# Mutating a minibinder against Methylobacterium PilZ

The target was the type IV pilus assembly protein PilZ from Methylobacterium.

Target sequence: MPIERRARPRAETDLTGRIVPNFGRPVGCRVLDRSPGGAQLRVNSVFGLPETFMLEIPQTEERISARVVWRSAGNLGVVLDEPARPSM

Starting binder sequence: MRRLIKKLILAHYESLKKKYPSEEEAIQAFSNVGDSINRLKNRLLRRKGASSGKAVRLVKMILEVFGDVKDEIIERYEAKQ

Backbone model:
Amino acid sequence: MPIERRARPRAETDLTGRIVPNFGRPVGCRVLDRSPGGAQLRVNSVFGLPETFMLEIPQTEERISARVVWRSAGNLGVVLDEPARPSM
Amino acid sequence: MRRLIKKLILAHYESLKKKYPSEEEAIQAFSNVGDSINRLKNRLLRRKGASSGKAVRLVKMILEVFGDVKDEIIERYEAKQ
């Protein structure tokens, strides 16, 4: 790279995800962008999706608690959080 | 008891359909109620000591029925498109 500046986000993430809600059936999704604290998801059917769910990503073997922070068209922005457990 | 709970949940959904200008919005409002019930379940699970398993089991059953109704509503709505 002749320049140090990198302006391209990871726009072509091709991860298959599964939205596992606390109630109702799982919904398939695409993970368009993934960071340690968040993700952007693409879904085929956008209505009725819950505020919180478990995001499963088989390719990376991840299971992560997620909370929706915005919705637009077929896309969701989520905050990802590890399950918190108190020390015994 | 499950049949009564399902009947009440369906009646709630029918009232939401009257309140909102589209069924899509009514479905979203319905899902938001389910989120509130799930938050109650999580609060009950966080209680220390010998917390009552009956209360947790009841709320889990209510959520299960709520999820079944949500799935039916969405399936029916999508079949009309």

All structures here were computed, and every statement about binding comes from a prediction of the interface, not from a measurement.

## 1. Arg39Ala

Arg39Ala, in the binder's helix 2, left predicted binding essentially unchanged. Neither side chain made a lasting contact with the target, which probably explains the tolerance. Binder Lys70 lost its hydrogen bond to the backbone of target Gly48 at no evident cost. The starting design remained the reference, the best design so far.

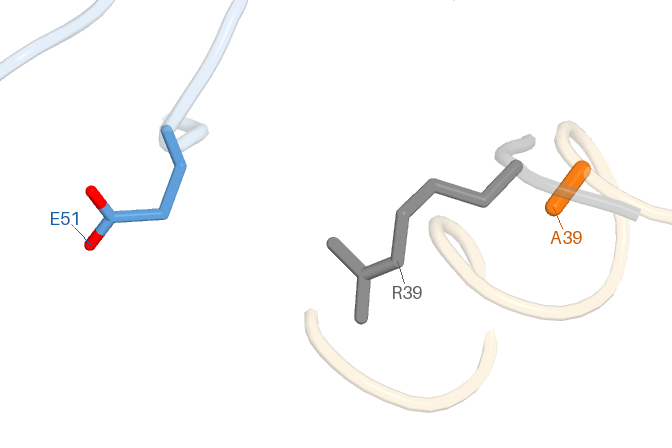
Arg39Ala near target Glu51, with the old side chain in gray, the new one in orange and target residues in blue. Throughout, dashed lines are the polar contacts of just the one model drawn; a bond that most other predictions lack is treated as absent in the text.

## 2. Arg39Lys and Leu63Ile

The mutant carrying Arg39Lys and Leu63Ile came out behind in the prediction and was dropped. It could not be placed reliably on the target. Leu63, in helix 3, had rested against target Phe23, and isoleucine, which branches nearer the backbone, may have fitted that ring less well. Since position 39 had tolerated alanine, Leu63Ile was the likelier cause, though it was not tested alone.

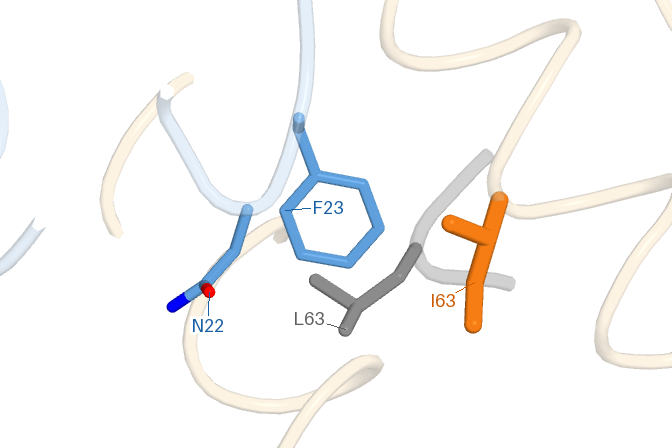
Leu63Ile beside target Asn22 and Phe23.

## 3. Leu63Glu and Phe66Ile

With Leu63Glu and Phe66Ile, the binder was predicted to bind more weakly than the reference. Both original helix 3 residues had touched target Phe23, and the mutant had no dependable binding geometry. Introducing a charge and removing an aromatic neighbor plausibly spoiled the ring's nonpolar surroundings. Neither mutation was kept.

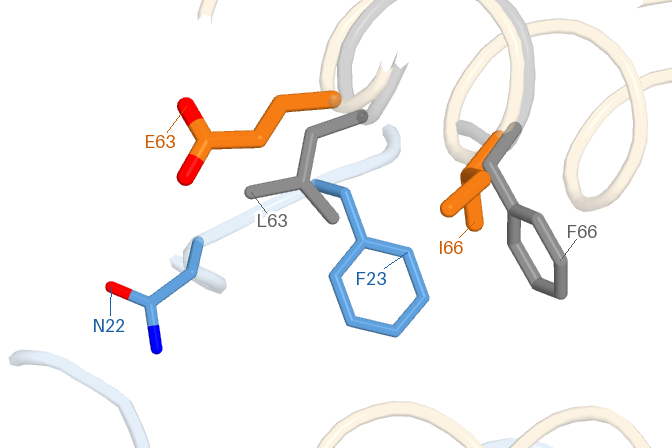
Leu63Glu and Phe66Ile laid onto the earlier design's pose, with target Asn22 and Phe23.

## 4. Ile27Ala

Ile27Ala, in helix 2, came out far ahead in the prediction and became the reference. Alanine still touched target Phe47, as isoleucine had, and binder Glu23 and Ile73 now reached that ring too. Binder Asp35 gained a hydrogen bond to target Asn22, while Lys70 lost its bond to the target's Gly48 backbone. The smaller side chain probably let Phe47 settle further between helices 2 and 3.

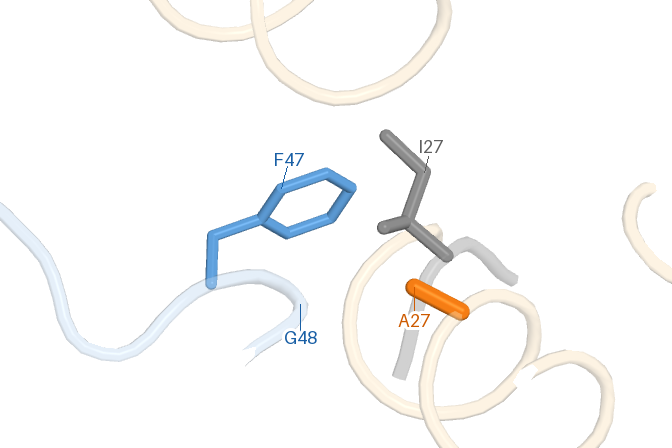
Ile27Ala with target Phe47 and Gly48.

## 5. Asn38Val

Predicted binding weakened with Asn38Val, in helix 2, and the mutation was discarded. Valine kept asparagine's contact with target Asn22 and added one with Phe23. However, binder Asp71 lost its contact with target Gly24 and its hydrogen bond to the Arg25 backbone. The local gain may have come at the price of a poorer seat along this loop.

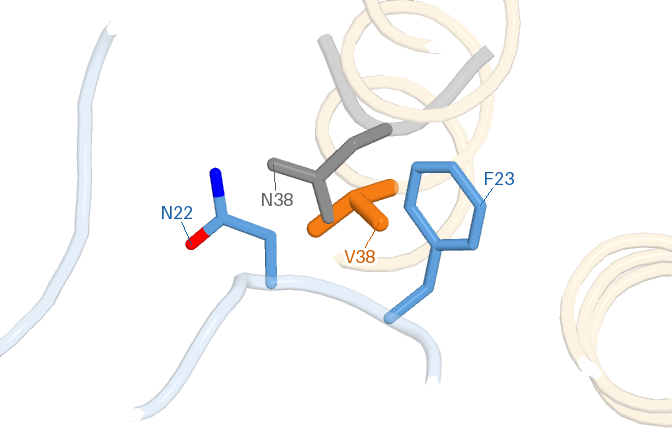
Asn38Val next to target Asn22 and Phe23.

## 6. Ile74Leu and Tyr77Arg

Ile74Leu and Tyr77Arg, both in helix 3, put the mutant behind the reference in the prediction. Both new side chains still met target Phe47, but Leu74 lacked isoleucine's contact with Gly48. Binder Asp71 also left target Gly24, although Ser31 gained a hydrogen bond to the Gly48 backbone. Leucine and a charged, flexible arginine may have enclosed Phe47 less snugly. The reference stood.

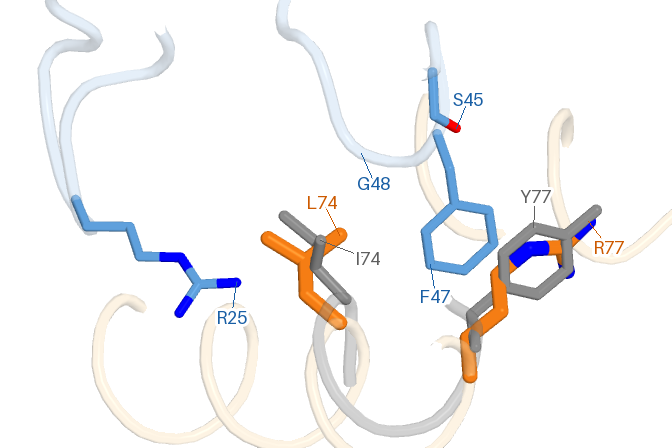
Ile74Leu and Tyr77Arg with target Arg25, Ser45, Phe47 and Gly48.

## 7. Gly67Ser and Lys70Ile

The helix 3 pair Gly67Ser and Lys70Ile was predicted to bind more weakly and was not retained. Where glycine had only grazed target Phe23 and Gly24, serine leaned on Phe23 and hydrogen-bonded to the Gly24 backbone. Ile70 kept lysine's contact with Phe23 but could not replace its hydrogen bond to that residue's backbone. Binder Ser31 and Asn32 also gained contacts with target Gly48, Pro50 and Glu51. With so much gained, the contacts did not readily explain the result.

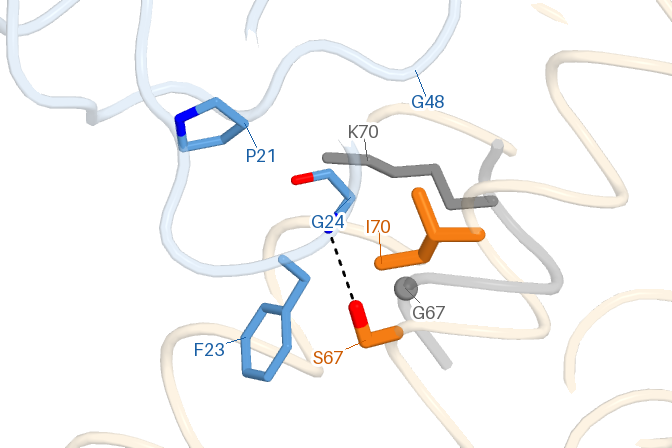
Gly67Ser and Lys70Ile with target Pro21, Phe23, Gly24 and Gly48.

## 8. Tyr13Arg and Tyr77Thr

Combining Tyr13Arg in helix 1 with Tyr77Thr in helix 3 left the mutant far behind in the prediction, and it was set aside. Tyr77 had lain against target Phe47, with Tyr13 just brushing it, and the mutant's position on the target was uncertain. Removing both rings may have opened the Phe47 pocket or loosened the binder's own fold.

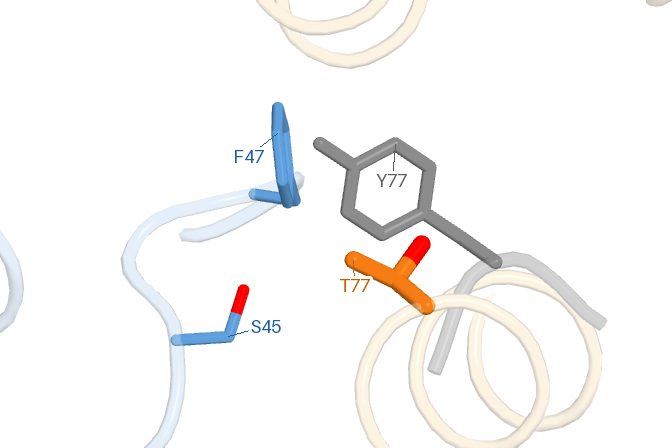
Tyr77Thr near target Ser45 and Phe47.

## 9. Gly34Ala

Gly34Ala, in helix 2, was predicted to bind much more weakly and was rejected. Glycine had made only glancing contact with target Phe23, and with alanine no convincing complex emerged. Alanine normally suits a helix better, so the likely explanation was that its methyl group took up space the target's ring needed.

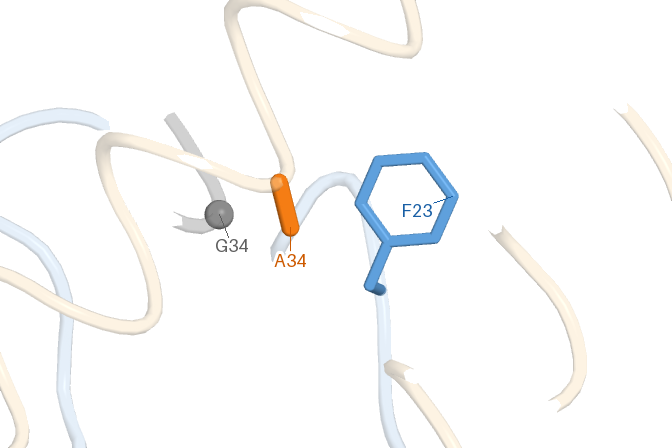
Gly34Ala beside target Phe23.

## 10. Leu63Val and Asp71Phe

A large drop in predicted binding followed Leu63Val and Asp71Phe, so the reference stayed. Leu63 had touched target Phe23. Asp71, also in helix 3, had lain against target Gly24 and Arg25, forming a backbone hydrogen bond and a salt bridge with the latter. Valine has less reach, and phenylalanine can make neither polar interaction, but without a reliable model of the complex their shares were unclear.

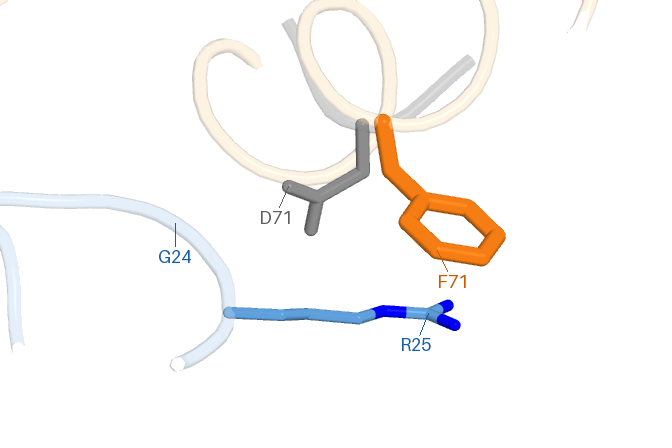
Asp71Phe with target Gly24 and Arg25.

## 11. Glu23Tyr

On its own, Glu23Tyr in helix 2 fell far behind in the prediction and was not adopted. The binder's glutamate had bordered target Phe47, whereas the tyrosine mutant found no well-defined placement. An aromatic partner might seem to suit Phe47, but this edge of the pocket may have lacked room for one.

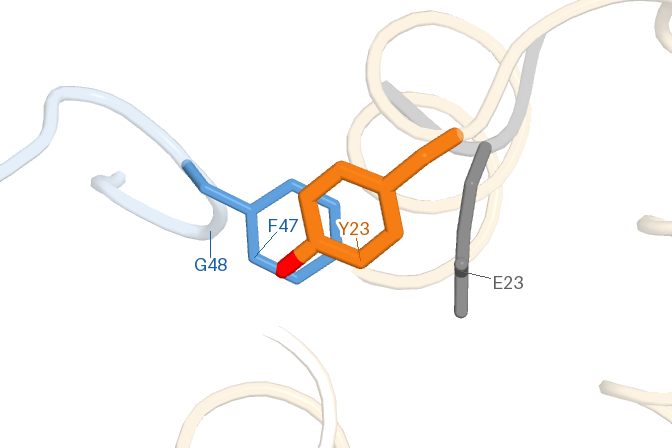
Glu23Tyr laid onto the earlier design's pose, with target Phe47 and Gly48.

## 12. Asp35Asn and Leu63Lys

Asp35Asn and Leu63Lys together were predicted to weaken binding, and both were dropped. Asn35, in helix 2, kept the hydrogen bond to target Asn22 and added one to Thr52. Lys63 still touched target Phe23 and also bonded to the Asn22 backbone. Binder Ser31 and Asn32 gained contacts with target Gly48, Pro50 and Glu51, while Asp71 lost Gly24. The added hydrogen bonds perhaps could not offset placing a charge beside Phe23.

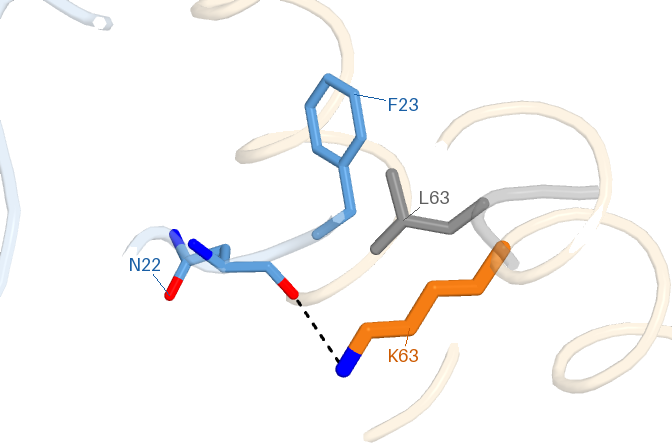
Leu63Lys with target Asn22 and Phe23.

## 13. Glu23Arg and Gly67Phe

The mutant with Glu23Arg and Gly67Phe was predicted to bind far more weakly than the reference, which it did not replace. Binder Glu23 had flanked target Phe47, and Gly67 had sat at the fringe of target Phe23 and Gly24. No trustworthy arrangement was found for the mutant. Both mutations added bulk close to the target, so crowding at either site was plausible.

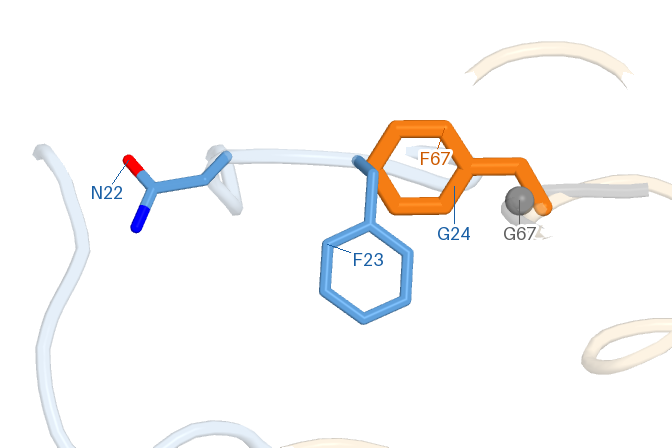
Gly67Phe laid onto the earlier design's pose, with target Asn22, Phe23 and Gly24.

## 14. Asn38Gln and Asp71Asn

Asn38Gln with Asp71Asn came out far behind in the prediction and went no further. Asn38 had touched target Asn22, and Asp71 had engaged Gly24 and Arg25. The mutations lengthened one side chain and neutralized the other, ruling out its salt bridge. The modelled complex was too uncertain to show which mattered.

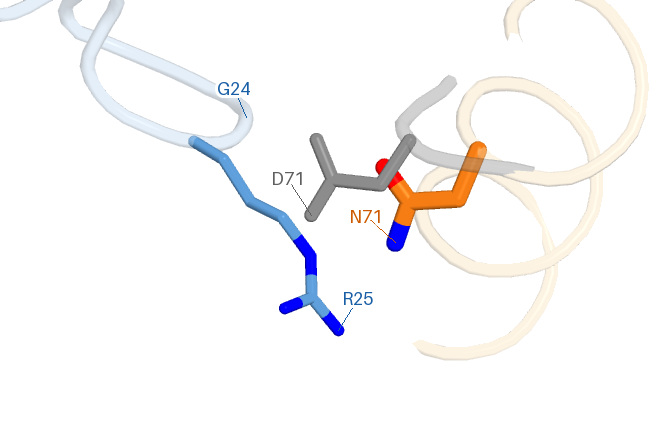
Asp71Asn near target Gly24 and Arg25.

## 15. Asn38Phe and Glu75Asp

With Asn38Phe and Glu75Asp, the binder was predicted to bind more tightly, and this mutant became the reference. Phe38 lay against target Asn22, as asparagine had. Asp75, in helix 3, kept glutamate's salt bridge to target Arg25, while binder Asp71 lost its own. A broad, flat ring may have covered Asn22 better, but no new contact accounted for the gain, and neither mutation was isolated.

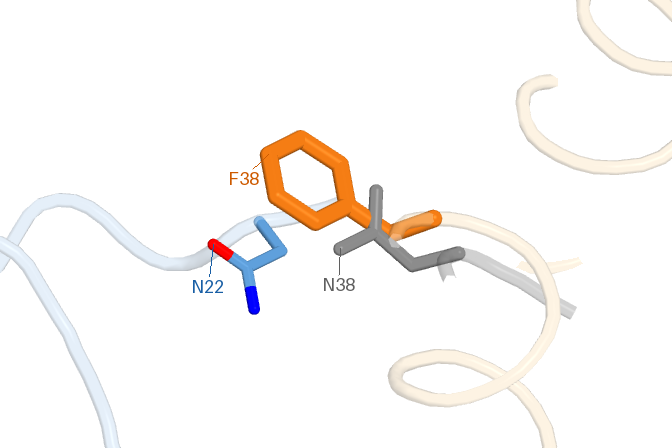
Asn38Phe beside target Asn22.

## 16. Phe38Gln and Tyr77Ile

Phe38Gln and Tyr77Ile sharply weakened predicted binding and were not carried forward. They removed the binder's rings from beside target Asn22 and Phe47, respectively, and left the docking unresolved. Losing flat packing surface at two separate sites was a plausible cause.

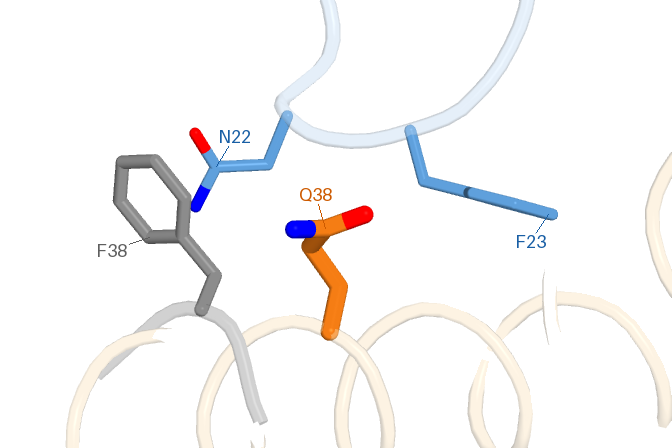
Phe38Gln with target Asn22 and Phe23.

## 17. Phe38Gln and Ile73Phe

Paired with Ile73Phe in helix 3, Phe38Gln again came out far behind in the prediction, so the reference held. Phe38 had covered target Asn22 and Ile73 had lined the Phe47 pocket, but the mutant had no credible bound position. A ring at 73 may have crowded that pocket. Glutamine at 38 was also suspect, having fared badly with each partner mutation, though it never appeared alone.

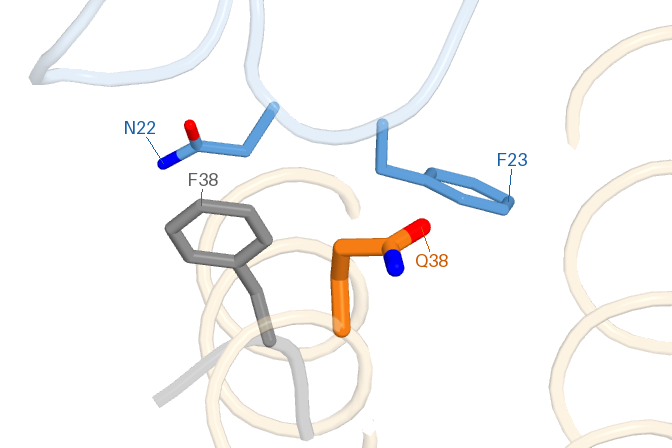
Phe38Gln near target Asn22 and Phe23.

## 18. Ile9Val and Ser31Asn

The mutant with Ile9Val and Ser31Asn came out ahead in the prediction and took over as the reference. Position 9, in helix 1, had no persistent target contact before or after. In helix 2, Ser31 had only skimmed target Phe23 and Gly48, whereas Asn31 hydrogen-bonded to the Gly48 backbone and rested on Pro50.

Binder Gln28 gained a hydrogen bond to the target's Leu49 backbone, and Phe30 met target Phe23. Binder Lys70 switched its backbone hydrogen bond from target Phe23 to Gly48. Asparagine's longer reach probably suited this loop, although an indirect effect of Val9 could not be excluded.

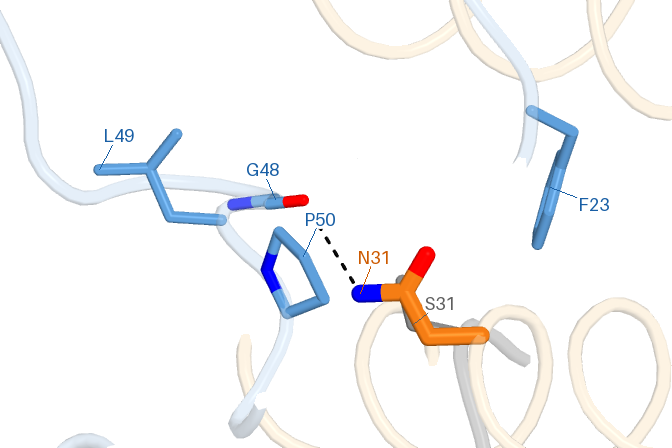
Ser31Asn with target Phe23, Gly48, Leu49 and Pro50.

## 19. Asp71Arg and Asp75Tyr

Asp71Arg and Asp75Tyr came out about level with the reference in the prediction and were not kept. Arg71 still touched target Arg25, now bringing like charges together, but lacked aspartate's Gly24 contact and backbone hydrogen bond. Tyr75 gave up the salt bridge and made no stable contact, while binder Lys70 gained packing against target Gly48. This suggested that charge pairing with Arg25 was dispensable here, and that lost charge alone might not explain the earlier results at position 71.

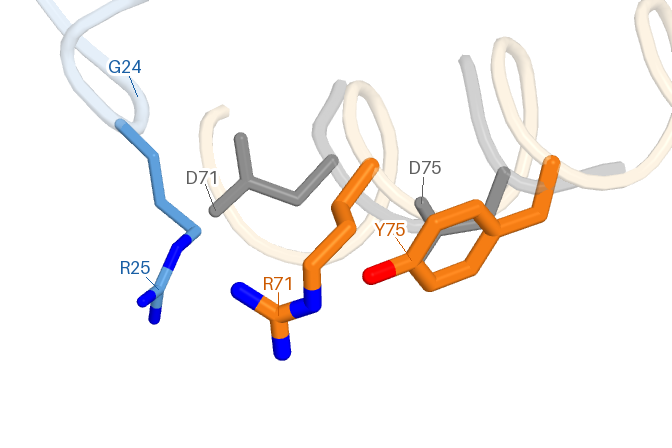
Asp71Arg and Asp75Tyr with target Gly24 and Arg25.

## The best design

The best design was mutant 18, carrying Ile9Val, Ile27Ala, Ser31Asn, Asn38Phe and Glu75Asp. It was predicted to bind far more tightly than the starting binder, with a confidently modelled interface.

Final binder sequence: MRRLIKKLVLAHYESLKKKYPSEEEAAQAFNNVGDSIFRLKNRLLRRKGASSGKAVRLVKMILEVFGDVKDEIIDRYEAKQ

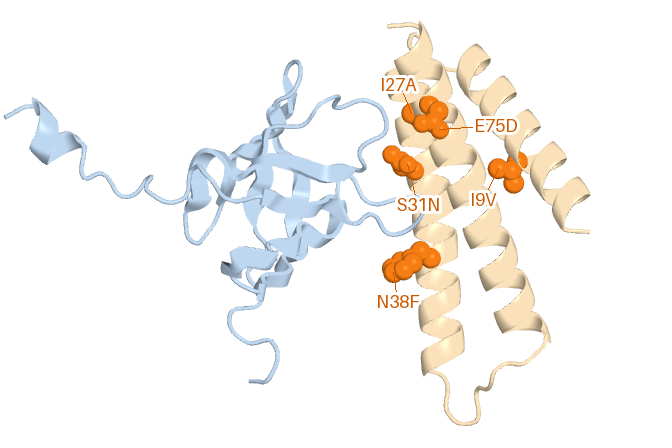
The final complex, with the target in pale blue, the binder in pale orange and side chains that differ from the start as orange spheres.

## What this target wants from a binder

The predictions favored a close fit around two target loop residues, Phe47 and Phe23. Phe47 was held by binder Glu23, Glu24, Ala27, Ile73, Ile74 and Tyr77, with the small alanine giving the clearest gain. Target Phe23 was surrounded by the nonpolar binder residues Phe30, Leu63 and Phe66, along with Lys70, and apparently needed the space left by Gly34.

Around these sites, the predictions favored binder side chains that hydrogen-bond to the target's Gly48 and Leu49 backbone, namely Asn31, Lys70 and Gln28. The best design met target Asn22 with a hydrogen bond from Asp35 and a flat ring from Phe38, although the gains at 31 and 38 each came with a second mutation. Binder Asp71 and Asp75 engaged target Arg25, but could be replaced together with little predicted change.

The clearest things to avoid in the binder were alanine at 34, tyrosine at 23, valine at 38 and a return to isoleucine at 27. Glutamine at 38 and replacements for Leu63, Gly67 or Tyr77 were also consistently disfavored, though only tested in pairs. Extra hydrogen bonds alone did not ensure tighter predicted binding.